Client: The site I want to cover includes a tryptophan at the very end of the target chain. The target is a bacterial beta-ketoacyl-[acyl-carrier-protein] synthase III C-terminal domain-containing protein, and my minibinder has 65 residues.

Target: MAGREVFKNAVRTMAQAASRALERAGLTADQVDLLVPHQANIRIIEATASHAHIPMERVYVNVDRYGNTSSASIPVALDEARRTGRLQSGMNVLLVTFGAGFTWGAAVLTW

Starting binder: QIKINVKNPPLEPIAEMFLDAIEPNRKFIDKAFIFVPSSDGSEAYIEVRITKDGKFEVTIEEEKQ

Predicted complex (target, then binder):
């Protein structure tokens, strides 16, 4: 019960932050080439992408699904996406994050 | 030093978290547009430009919604 309410608020807040960051960048969700979420369980990642109107195929999910997770942070994910060709010059990247308490935010990067 | 239009210190830790997240890849990033909602109902936009020297030029704007 309480966990579901925290989940819904986090997802809504991150999606709102993503929308505001995109607006400031002059972009729409359709122009996001890659969403890199802060490490979270897959349910939070899927819900956040859905609320931000970004298909899961554009969501960078690093190795958490396939076994042991190193410190799979946003900077590591960005570097991996770059090295593998998924993220190239001229693309737009959306970052979303949440942390302890009610610390949330979003960022749009022009790569 | 960052110019801050936001009065509330809690917003600065979130901004630092994003800066730390992008810093290792800064040479590949042109700009970053960061949004952090504030607890007092205002909103902060943080715009980061990466200079040719690799330094962050940061502008913070507070807007009411």
């Amino acid at each position: 019960m309480a966990g579901r309410e925290v989940f819904k608020n986090a997802v809504r807040t991150m999606a709102q932050a993503a929308s505001r960051a995109l607006e400031r960048a002059g972009l729409t969700a359709d122009q996001v080439d890659l969403l890199v979420p802060h490490q979270a369980n897959i349910r939070i990642i899927e819900a956040t992408a859905s609320h931000a109107h970004i298909p899961m195929e554009r969501v960078y999910v690093n190795v958490d699904r396939y076994g042991n997770t190193s410190s799979a942070s946003i900077p590591v994910a960005l570097d991996e996406a770059r090295r593998t060709g998924r993220l190239q010059s001229g693309m737009n990247v959306l970052l979303v994050t949440f942390g302890a308490g009610f610390t949330w935010g979003a960022a749009v990067l022009t790569w | 030093q960052i110019k801050i239009n936001v009065k509330n210190p809690p917003l600065e830790p979130i901004a630092e978290m994003f800066l730390d997240a992008i810093e290792p890849n800064r040479k590949f990033i042109d700009k970053a547009f960061i949004f952090v909602p504030s607890s007092d109902g205002s909103e902060a936009y943080i715009e980061v430009r990466i200079t040719k020297d690799g330094k962050f030029e940061v502008t913070i704007e507070e807007e009411k919604q």

How do they fit together?

Consultant: Every structure and binding effect here comes from computation, with nothing measured. The binder's first strand pairs with the target strand leading to that tryptophan, target Trp111. Its helix covers a neighbouring hydrophobic surface, and its glutamates meet target Arg20 and Arg24. I label target residues as such, and all others are the binder's. The reference is the best design so far, initially your starting sequence.

Client: What about tryptophan in place of Pro24, methionine in place of Ile29 and arginine in place of Glu43?

Consultant: That design is a poorer predicted binder. Met29 adds target Leu109 to its contact with target Trp111, but Trp24 loses proline's packing on target Pro75. Arg43 turns a salt bridge with target Arg20 into a meeting of positive charges, a plausible cost.

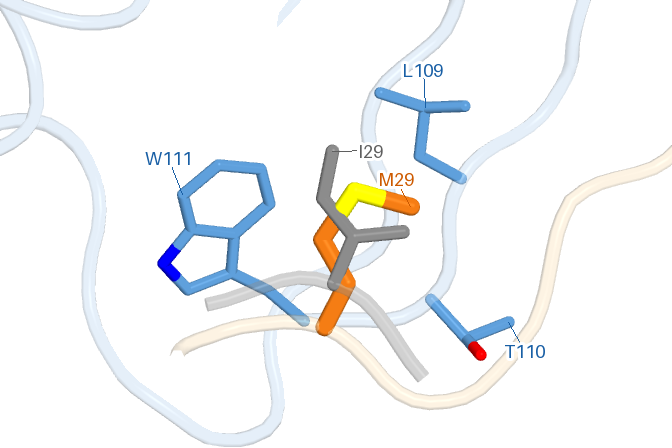
Methionine in place of Ile29 near target Leu109 and Trp111, with the old side chain gray, the new one orange and target residues blue. The close-ups each come from a single predicted structure, whose polar contacts are dashed; the text counts only contacts that most of the models share.

Client: And valine in place of Ile14, tyrosine in place of Lys31 and tryptophan in place of Glu63?

Consultant: Predicted binding is greatly reduced. Val14 still touches target Thr103 and Trp104, Tyr31 retains only part of the backbone bonding to target Thr110, and Trp63 reaches target Arg20. Loop contacts with target Pro75 also disappear, but no single edit can be blamed.

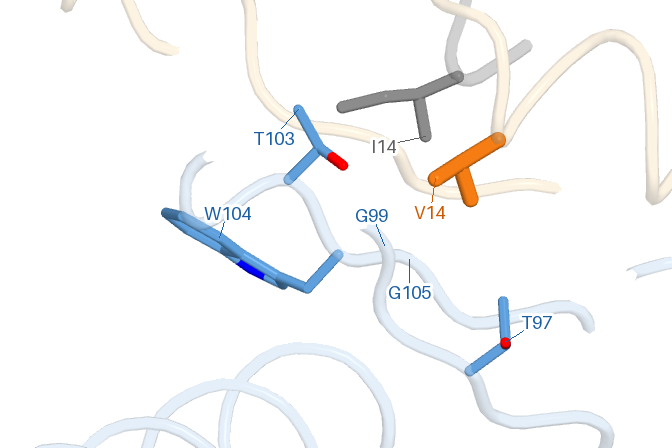
Valine in place of Ile14, beside target Thr103 and Trp104.

Client: Suppose I put histidine in place of Pro10, phenylalanine in place of Asn25 and histidine in place of Phe33?

Consultant: Together they are predicted to improve binding, giving a new reference. Asn25 hydrogen-bonds to the backbone of target Pro75 and touches target Trp111, whereas Phe25 packs across target Pro75, Leu78, Asp79 and Trp111. Covering that largely nonpolar patch may explain the gain. His10 only grazes target Thr103, and His33 keeps the strand pairing while losing target Arg24.

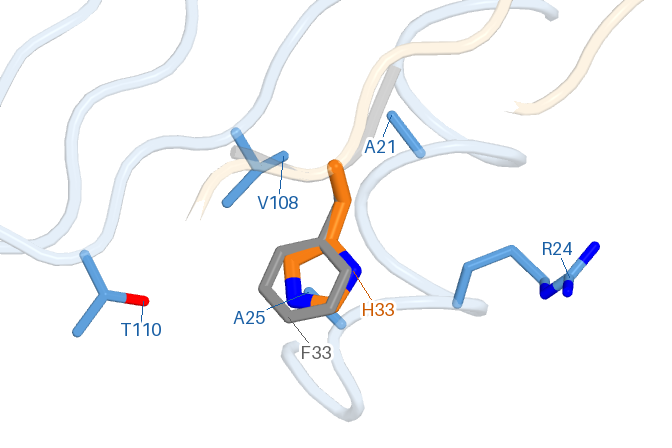
Histidine in place of Phe33, near target Arg24, Ala25 and Val108.

Client: How about phenylalanine in place of Ile14, isoleucine in place of Phe28 and alanine in place of Glu61?

Consultant: Predicted binding is reduced. Phe14 spreads over more surface, including target Phe98 and Trp104. However, Ile28 loses the ring's packing on target Arg82, and Ala61 cannot form the salt bridge with target Arg24. Those losses may outweigh the added coverage.

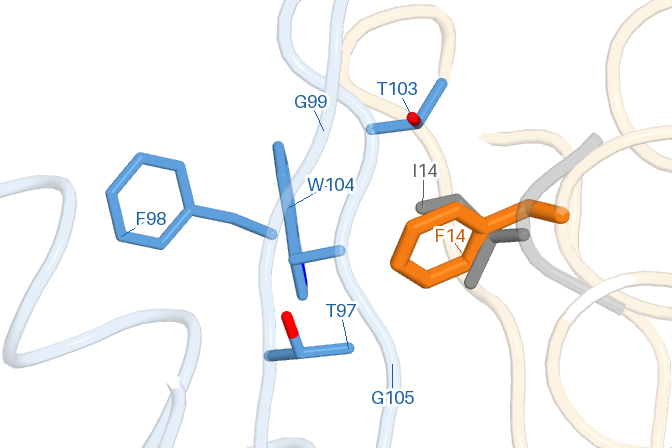
Phenylalanine in place of Ile14, near target Phe98, Thr103 and Trp104.

Client: What does leucine in place of Ala32 do?

Consultant: It leaves predicted binding about unchanged. Leucine packs against target Ala107 and Leu109 where alanine hardly reaches the strand, but Ile22 loses target Leu109 and Asp30 loses target Thr110. The changes may cancel.

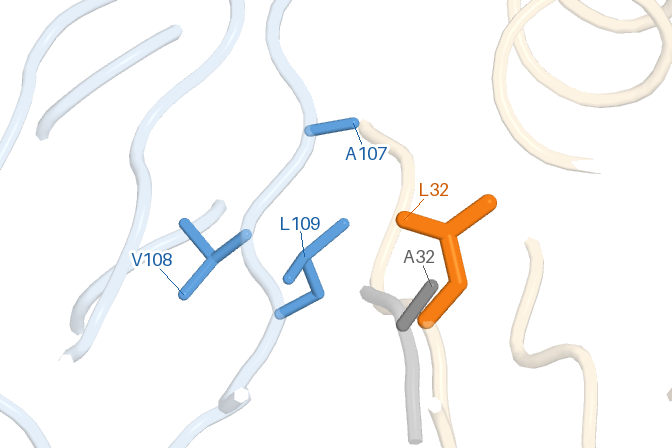
Leucine in place of Ala32, facing target Ala107 and Leu109.

Client: And tyrosine in place of Phe28?

Consultant: Predicted binding is essentially unchanged. The ring still lies against target Arg82 and Trp111, and its hydroxyl hydrogen-bonds to the arginine, perhaps merely replacing a bond to water.

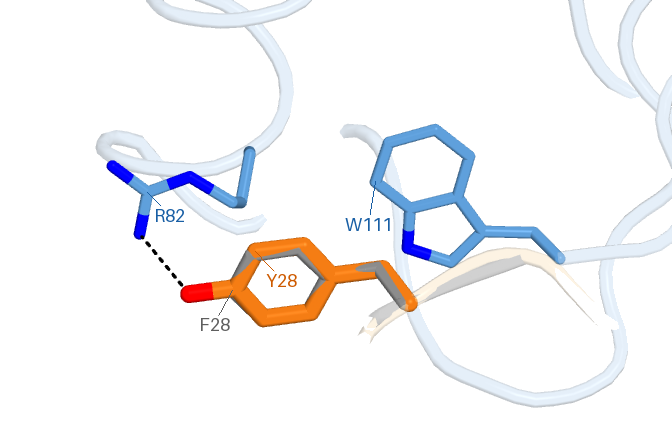
Tyrosine in place of Phe28, with target Arg82 and Trp111.

Client: What about glutamate in place of Pro37?

Consultant: This is a better predicted binder and becomes the reference. Proline packs on target Ala17 and Trp104 but has no backbone NH to donate. Glu37 pairs its backbone with target Trp104 and hydrogen-bonds further to that residue, while Ser39 now pairs with target Phe102. Extending the shared sheet is the likely benefit.

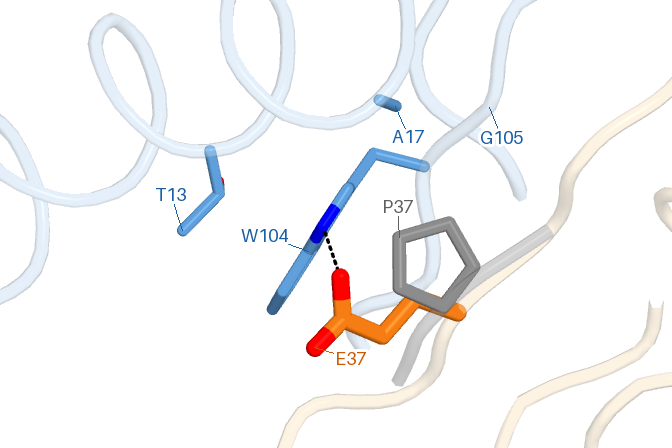
Glutamate in place of Pro37, near target Ala17 and Trp104.

Client: How do leucine in place of Ile14, isoleucine in place of Ala21 and glutamate in place of Lys31 fare?

Consultant: They leave predicted binding much as it is. Leu14 keeps target Thr103 and Trp104 but loses target Gly99, and Ile21 adds target Ile74. Glu31 gains backbone bonding to target Thr110, while Asp30 stops packing there.

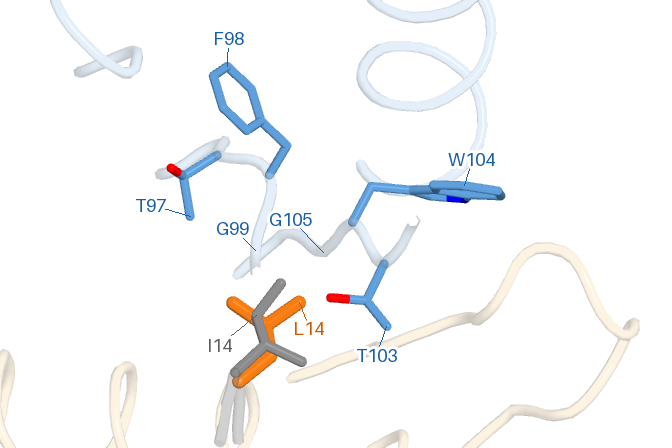
Leucine in place of Ile14, near target Gly99, Thr103 and Trp104.

Client: And leucine in place of Ile22, asparagine in place of Asp30 and valine in place of Ala32?

Consultant: Predicted binding is about unchanged. Leu22 adds target Leu95 and Val32 settles against target Leu109, but Asn30 and Lys31 lose their pairing with target Thr110. Extra hydrophobic packing may offset a frayed strand end.

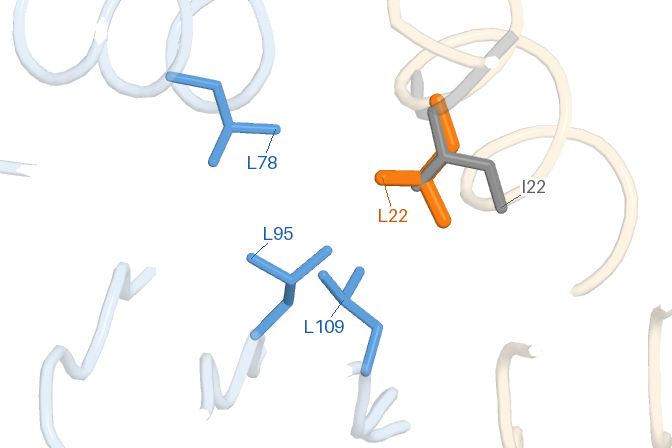
Leucine in place of Ile22, near target Leu95 and Leu109.

Client: What about methionine in place of Ala32, tyrosine in place of Ile34 and histidine in place of Val36?

Consultant: The result is a far poorer predicted binder. Met32 reaches target Ala107 and Leu109, Tyr34 adds target Gly105, and His36 touches target Thr103. These contacts do not explain the drop, though enlarging three side chains on one face of the strand may crowd it.

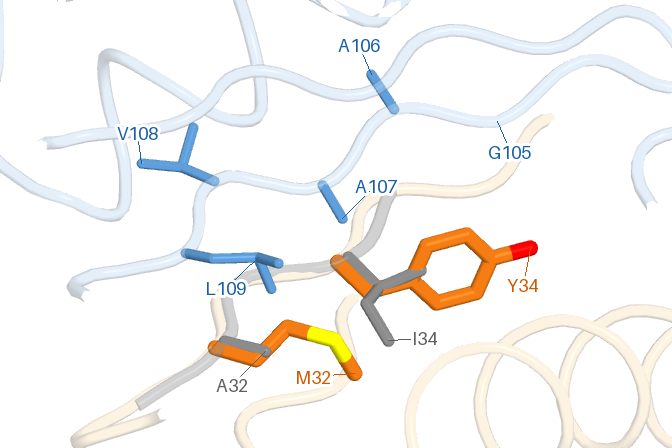
Tyrosine in place of Ile34 and methionine in place of Ala32, along target Gly105 to Leu109.

Client: Suppose I use glutamate in place of Lys31, aspartate in place of His33 and alanine in place of Tyr45?

Consultant: Predicted binding is roughly unchanged. Glu31 adds backbone bonding to target Thr110. Asp33 loses target Arg24 but stays paired with target Val108, and Ala45 still touches that arginine. Neither ring appears essential in this combination.

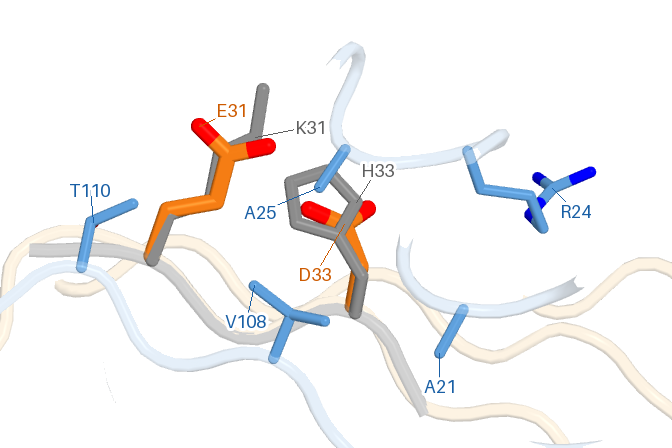
Aspartate in place of His33 and glutamate in place of Lys31, near target Ala25, Val108 and Thr110.

Client: And glutamate in place of Lys27, tyrosine in place of Phe28 and valine in place of Ile60?

Consultant: There is no real change in predicted binding. Positions 27 and 60 make no lasting target contact before or after, and Tyr28 again hydrogen-bonds to target Arg82.

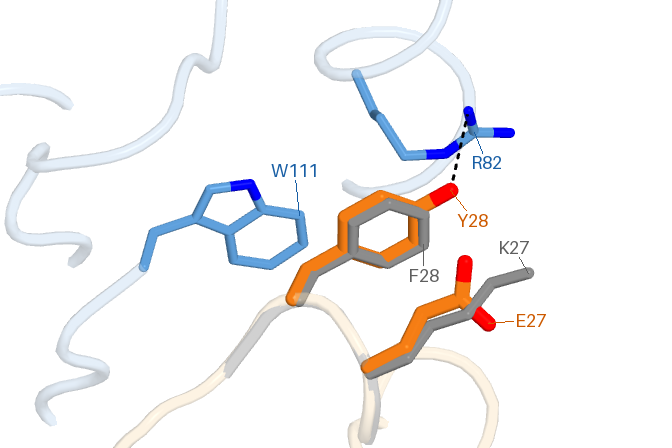
Tyrosine in place of Phe28 and glutamate in place of Lys27, with target Arg82 and Trp111.

Client: What about glutamine in place of Glu16, glycine in place of Ser39 and arginine in place of Val58?

Consultant: Predicted binding is improved, so this becomes the reference. Gly39 stays paired with target Phe102 but gives up serine's packing on target Trp104, and Ile34 loses target Ala107. Positions 16 and 58 remain off the interface. The contacts leave the gain unexplained, although glycine's flexibility might ease the loop into position.

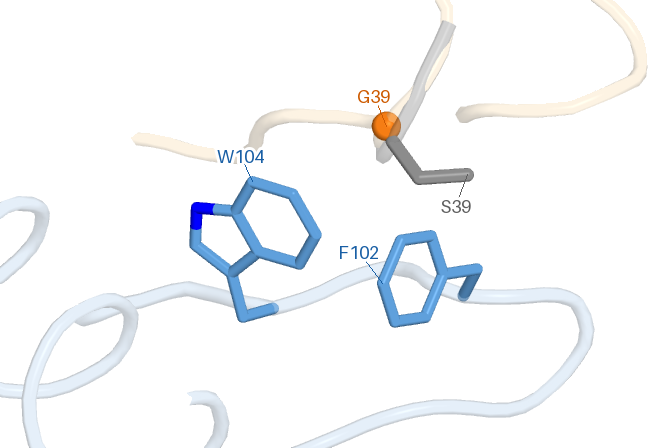
Glycine in place of Ser39, beside target Phe102 and Trp104.

Client: How about isoleucine in place of Ala21, tyrosine in place of Phe28 and glutamate in place of Lys31?

Consultant: Predicted binding stays about the same, despite added contacts: Ile21 with target Ile74, Tyr28 with target Arg82 and Glu31 with target Thr110.

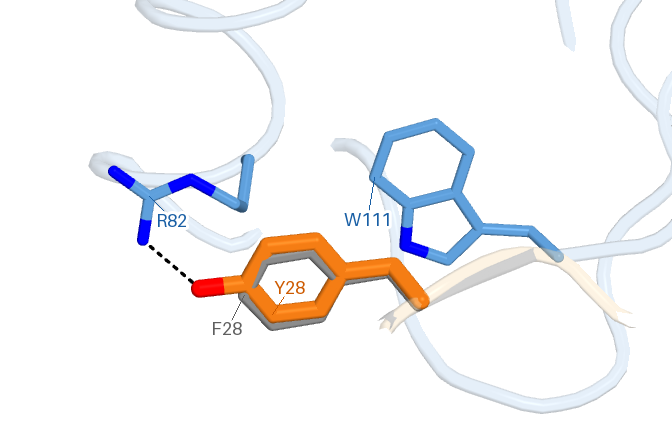
Tyrosine in place of Phe28, next to target Arg82 and Trp111.

Client: And leucine in place of Ile14, tyrosine in place of Phe28 and glutamate in place of Lys31?

Consultant: That combination is predicted to impair binding. Leu14 touches target Thr103 and Trp104 as isoleucine does, and the other edits add their usual hydrogen bonds. Nothing in those contacts accounts for the decline.

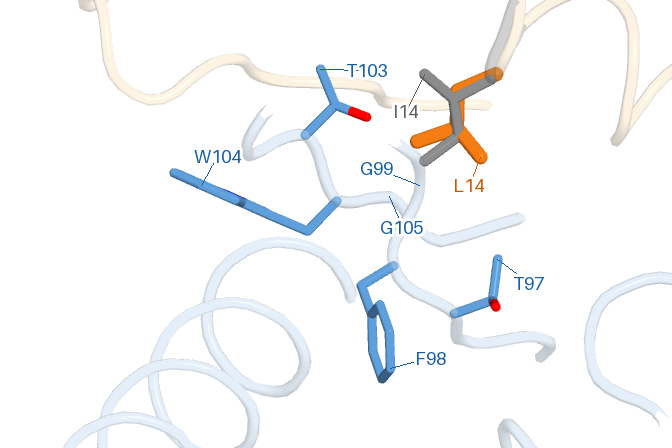
Leucine in place of Ile14, by target Thr103 and Trp104.

Client: What about leucine in place of Ile14, glutamate in place of Lys31 and aspartate in place of Tyr45?

Consultant: It is a poorer predicted binder. Tyr45 packs on target Arg24, and Asp45 adds salt bridges to target Arg20 and Arg24. Leu14 and Glu31 behave as in the previous design, so that shared pair may carry the cost, which the bridges fail to repay.

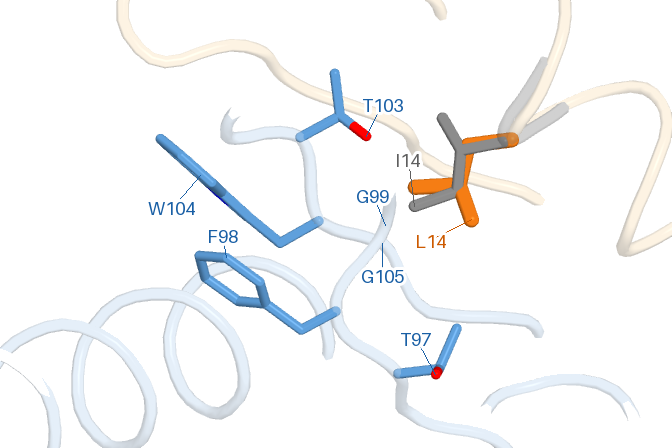
Leucine in place of Ile14, with target Thr97 to Gly99 and Thr103 to Gly105.

Client: And serine in place of Phe28, histidine in place of Ile29 and proline in place of Tyr45?

Consultant: These are predicted to impair binding severely. His29 keeps target Trp111, but Ser28 hardly reaches it and loses target Arg82, while Phe25 leaves target Pro75 and Asp79. Pro45 shifts from target Arg24 to Arg20. Both the weakened aromatic cluster and a proline within a strand could contribute.

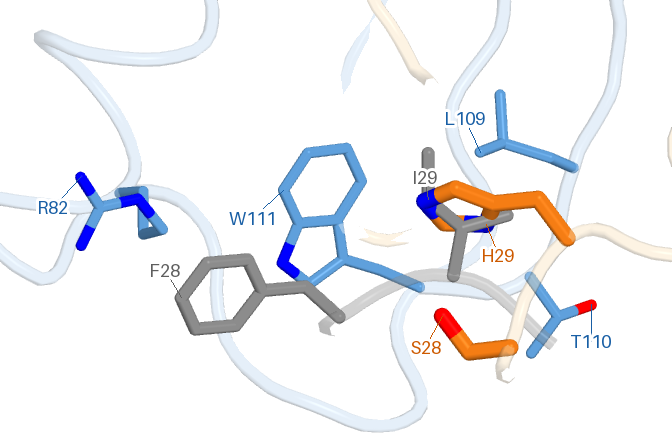
Histidine in place of Ile29 and serine in place of Phe28, near target Arg82 and Trp111.

Client: What does isoleucine in place of Ala21 do alone?

Consultant: Predicted binding is effectively unchanged. Alanine already touches target Pro75, and reaching target Ile74 as well brings no clear benefit.

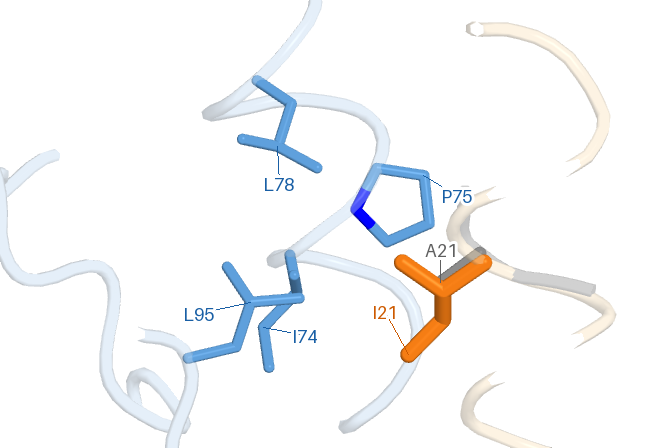
Isoleucine in place of Ala21, facing target Ile74 and Pro75.

Client: And glutamate in place of Lys31 alone?

Consultant: Predicted binding is reduced, although pairing with target Thr110 persists, with extra backbone bonding, and Ile34 regains target Ala107. The contacts offer no reason. This edit may contribute to the declines seen with Leu14, though other combinations tolerate it.

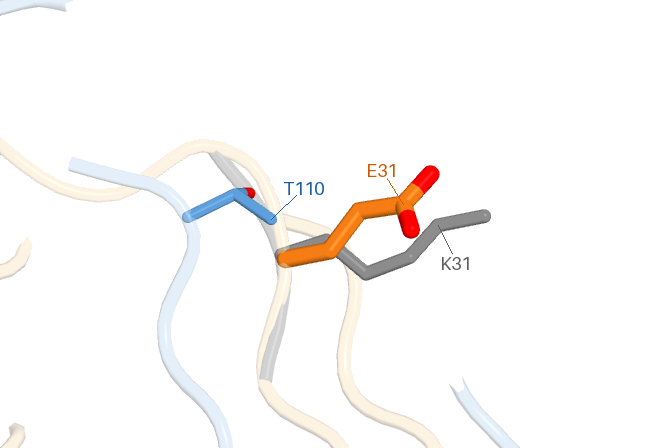
Glutamate in place of Lys31, beside target Thr110.

Client: Which design is best overall?

Consultant: The reference carrying His10, Gln16, Phe25, His33, Glu37, Gly39 and Arg58. It is a far better predicted binder than the start, with a confidently modelled interface.

Its sequence: QIKINVKNPHLEPIAQMFLDAIEPFRKFIDKAHIFVESGDGSEAYIEVRITKDGKFERTIEEEKQ

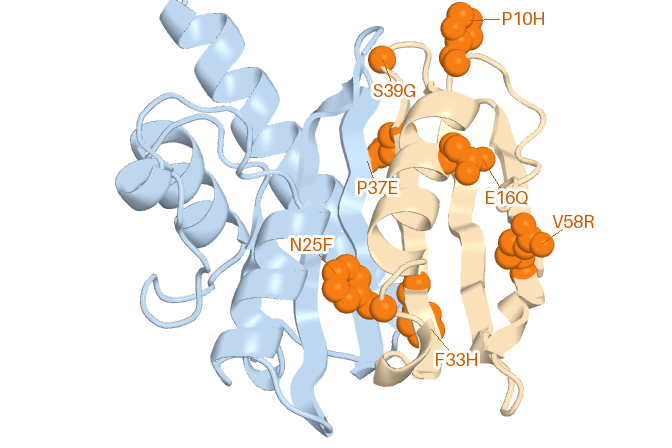
The whole final complex, with the target pale blue, the binder pale orange and side chains that differ from the start as orange spheres.

Client: So what does this target want from a binder?

Consultant: The predictions favor a strand running from Asp30 to Gly39 that pairs with target Thr110, Val108, Ala106, Trp104 and Phe102. The clearest lesson is position 37, where glutamate supplies the backbone NH that proline lacks and also hydrogen-bonds to target Gln16 and Trp104.

They also favor hydrophobic cover from Ile14, Phe18 and Ile22 over the target's sheet, and from Phe35 against target Ala17, Arg20 and Ala21. Around target Trp111, Phe25 and an aromatic ring at 28 fit well alongside Ile29. Glu43 and Glu61 complement target Arg20 and Arg24.

The predictions argue against glutamate at 31. Less certainly, because the edits come in groups, they disfavor positive charge at 43, losing the acid at 61 or the ring at 28, proline at 45, and enlarging 32, 34 and 36 together. Added contact alone, as at 21, 28 or 32, does not ensure better predicted binding.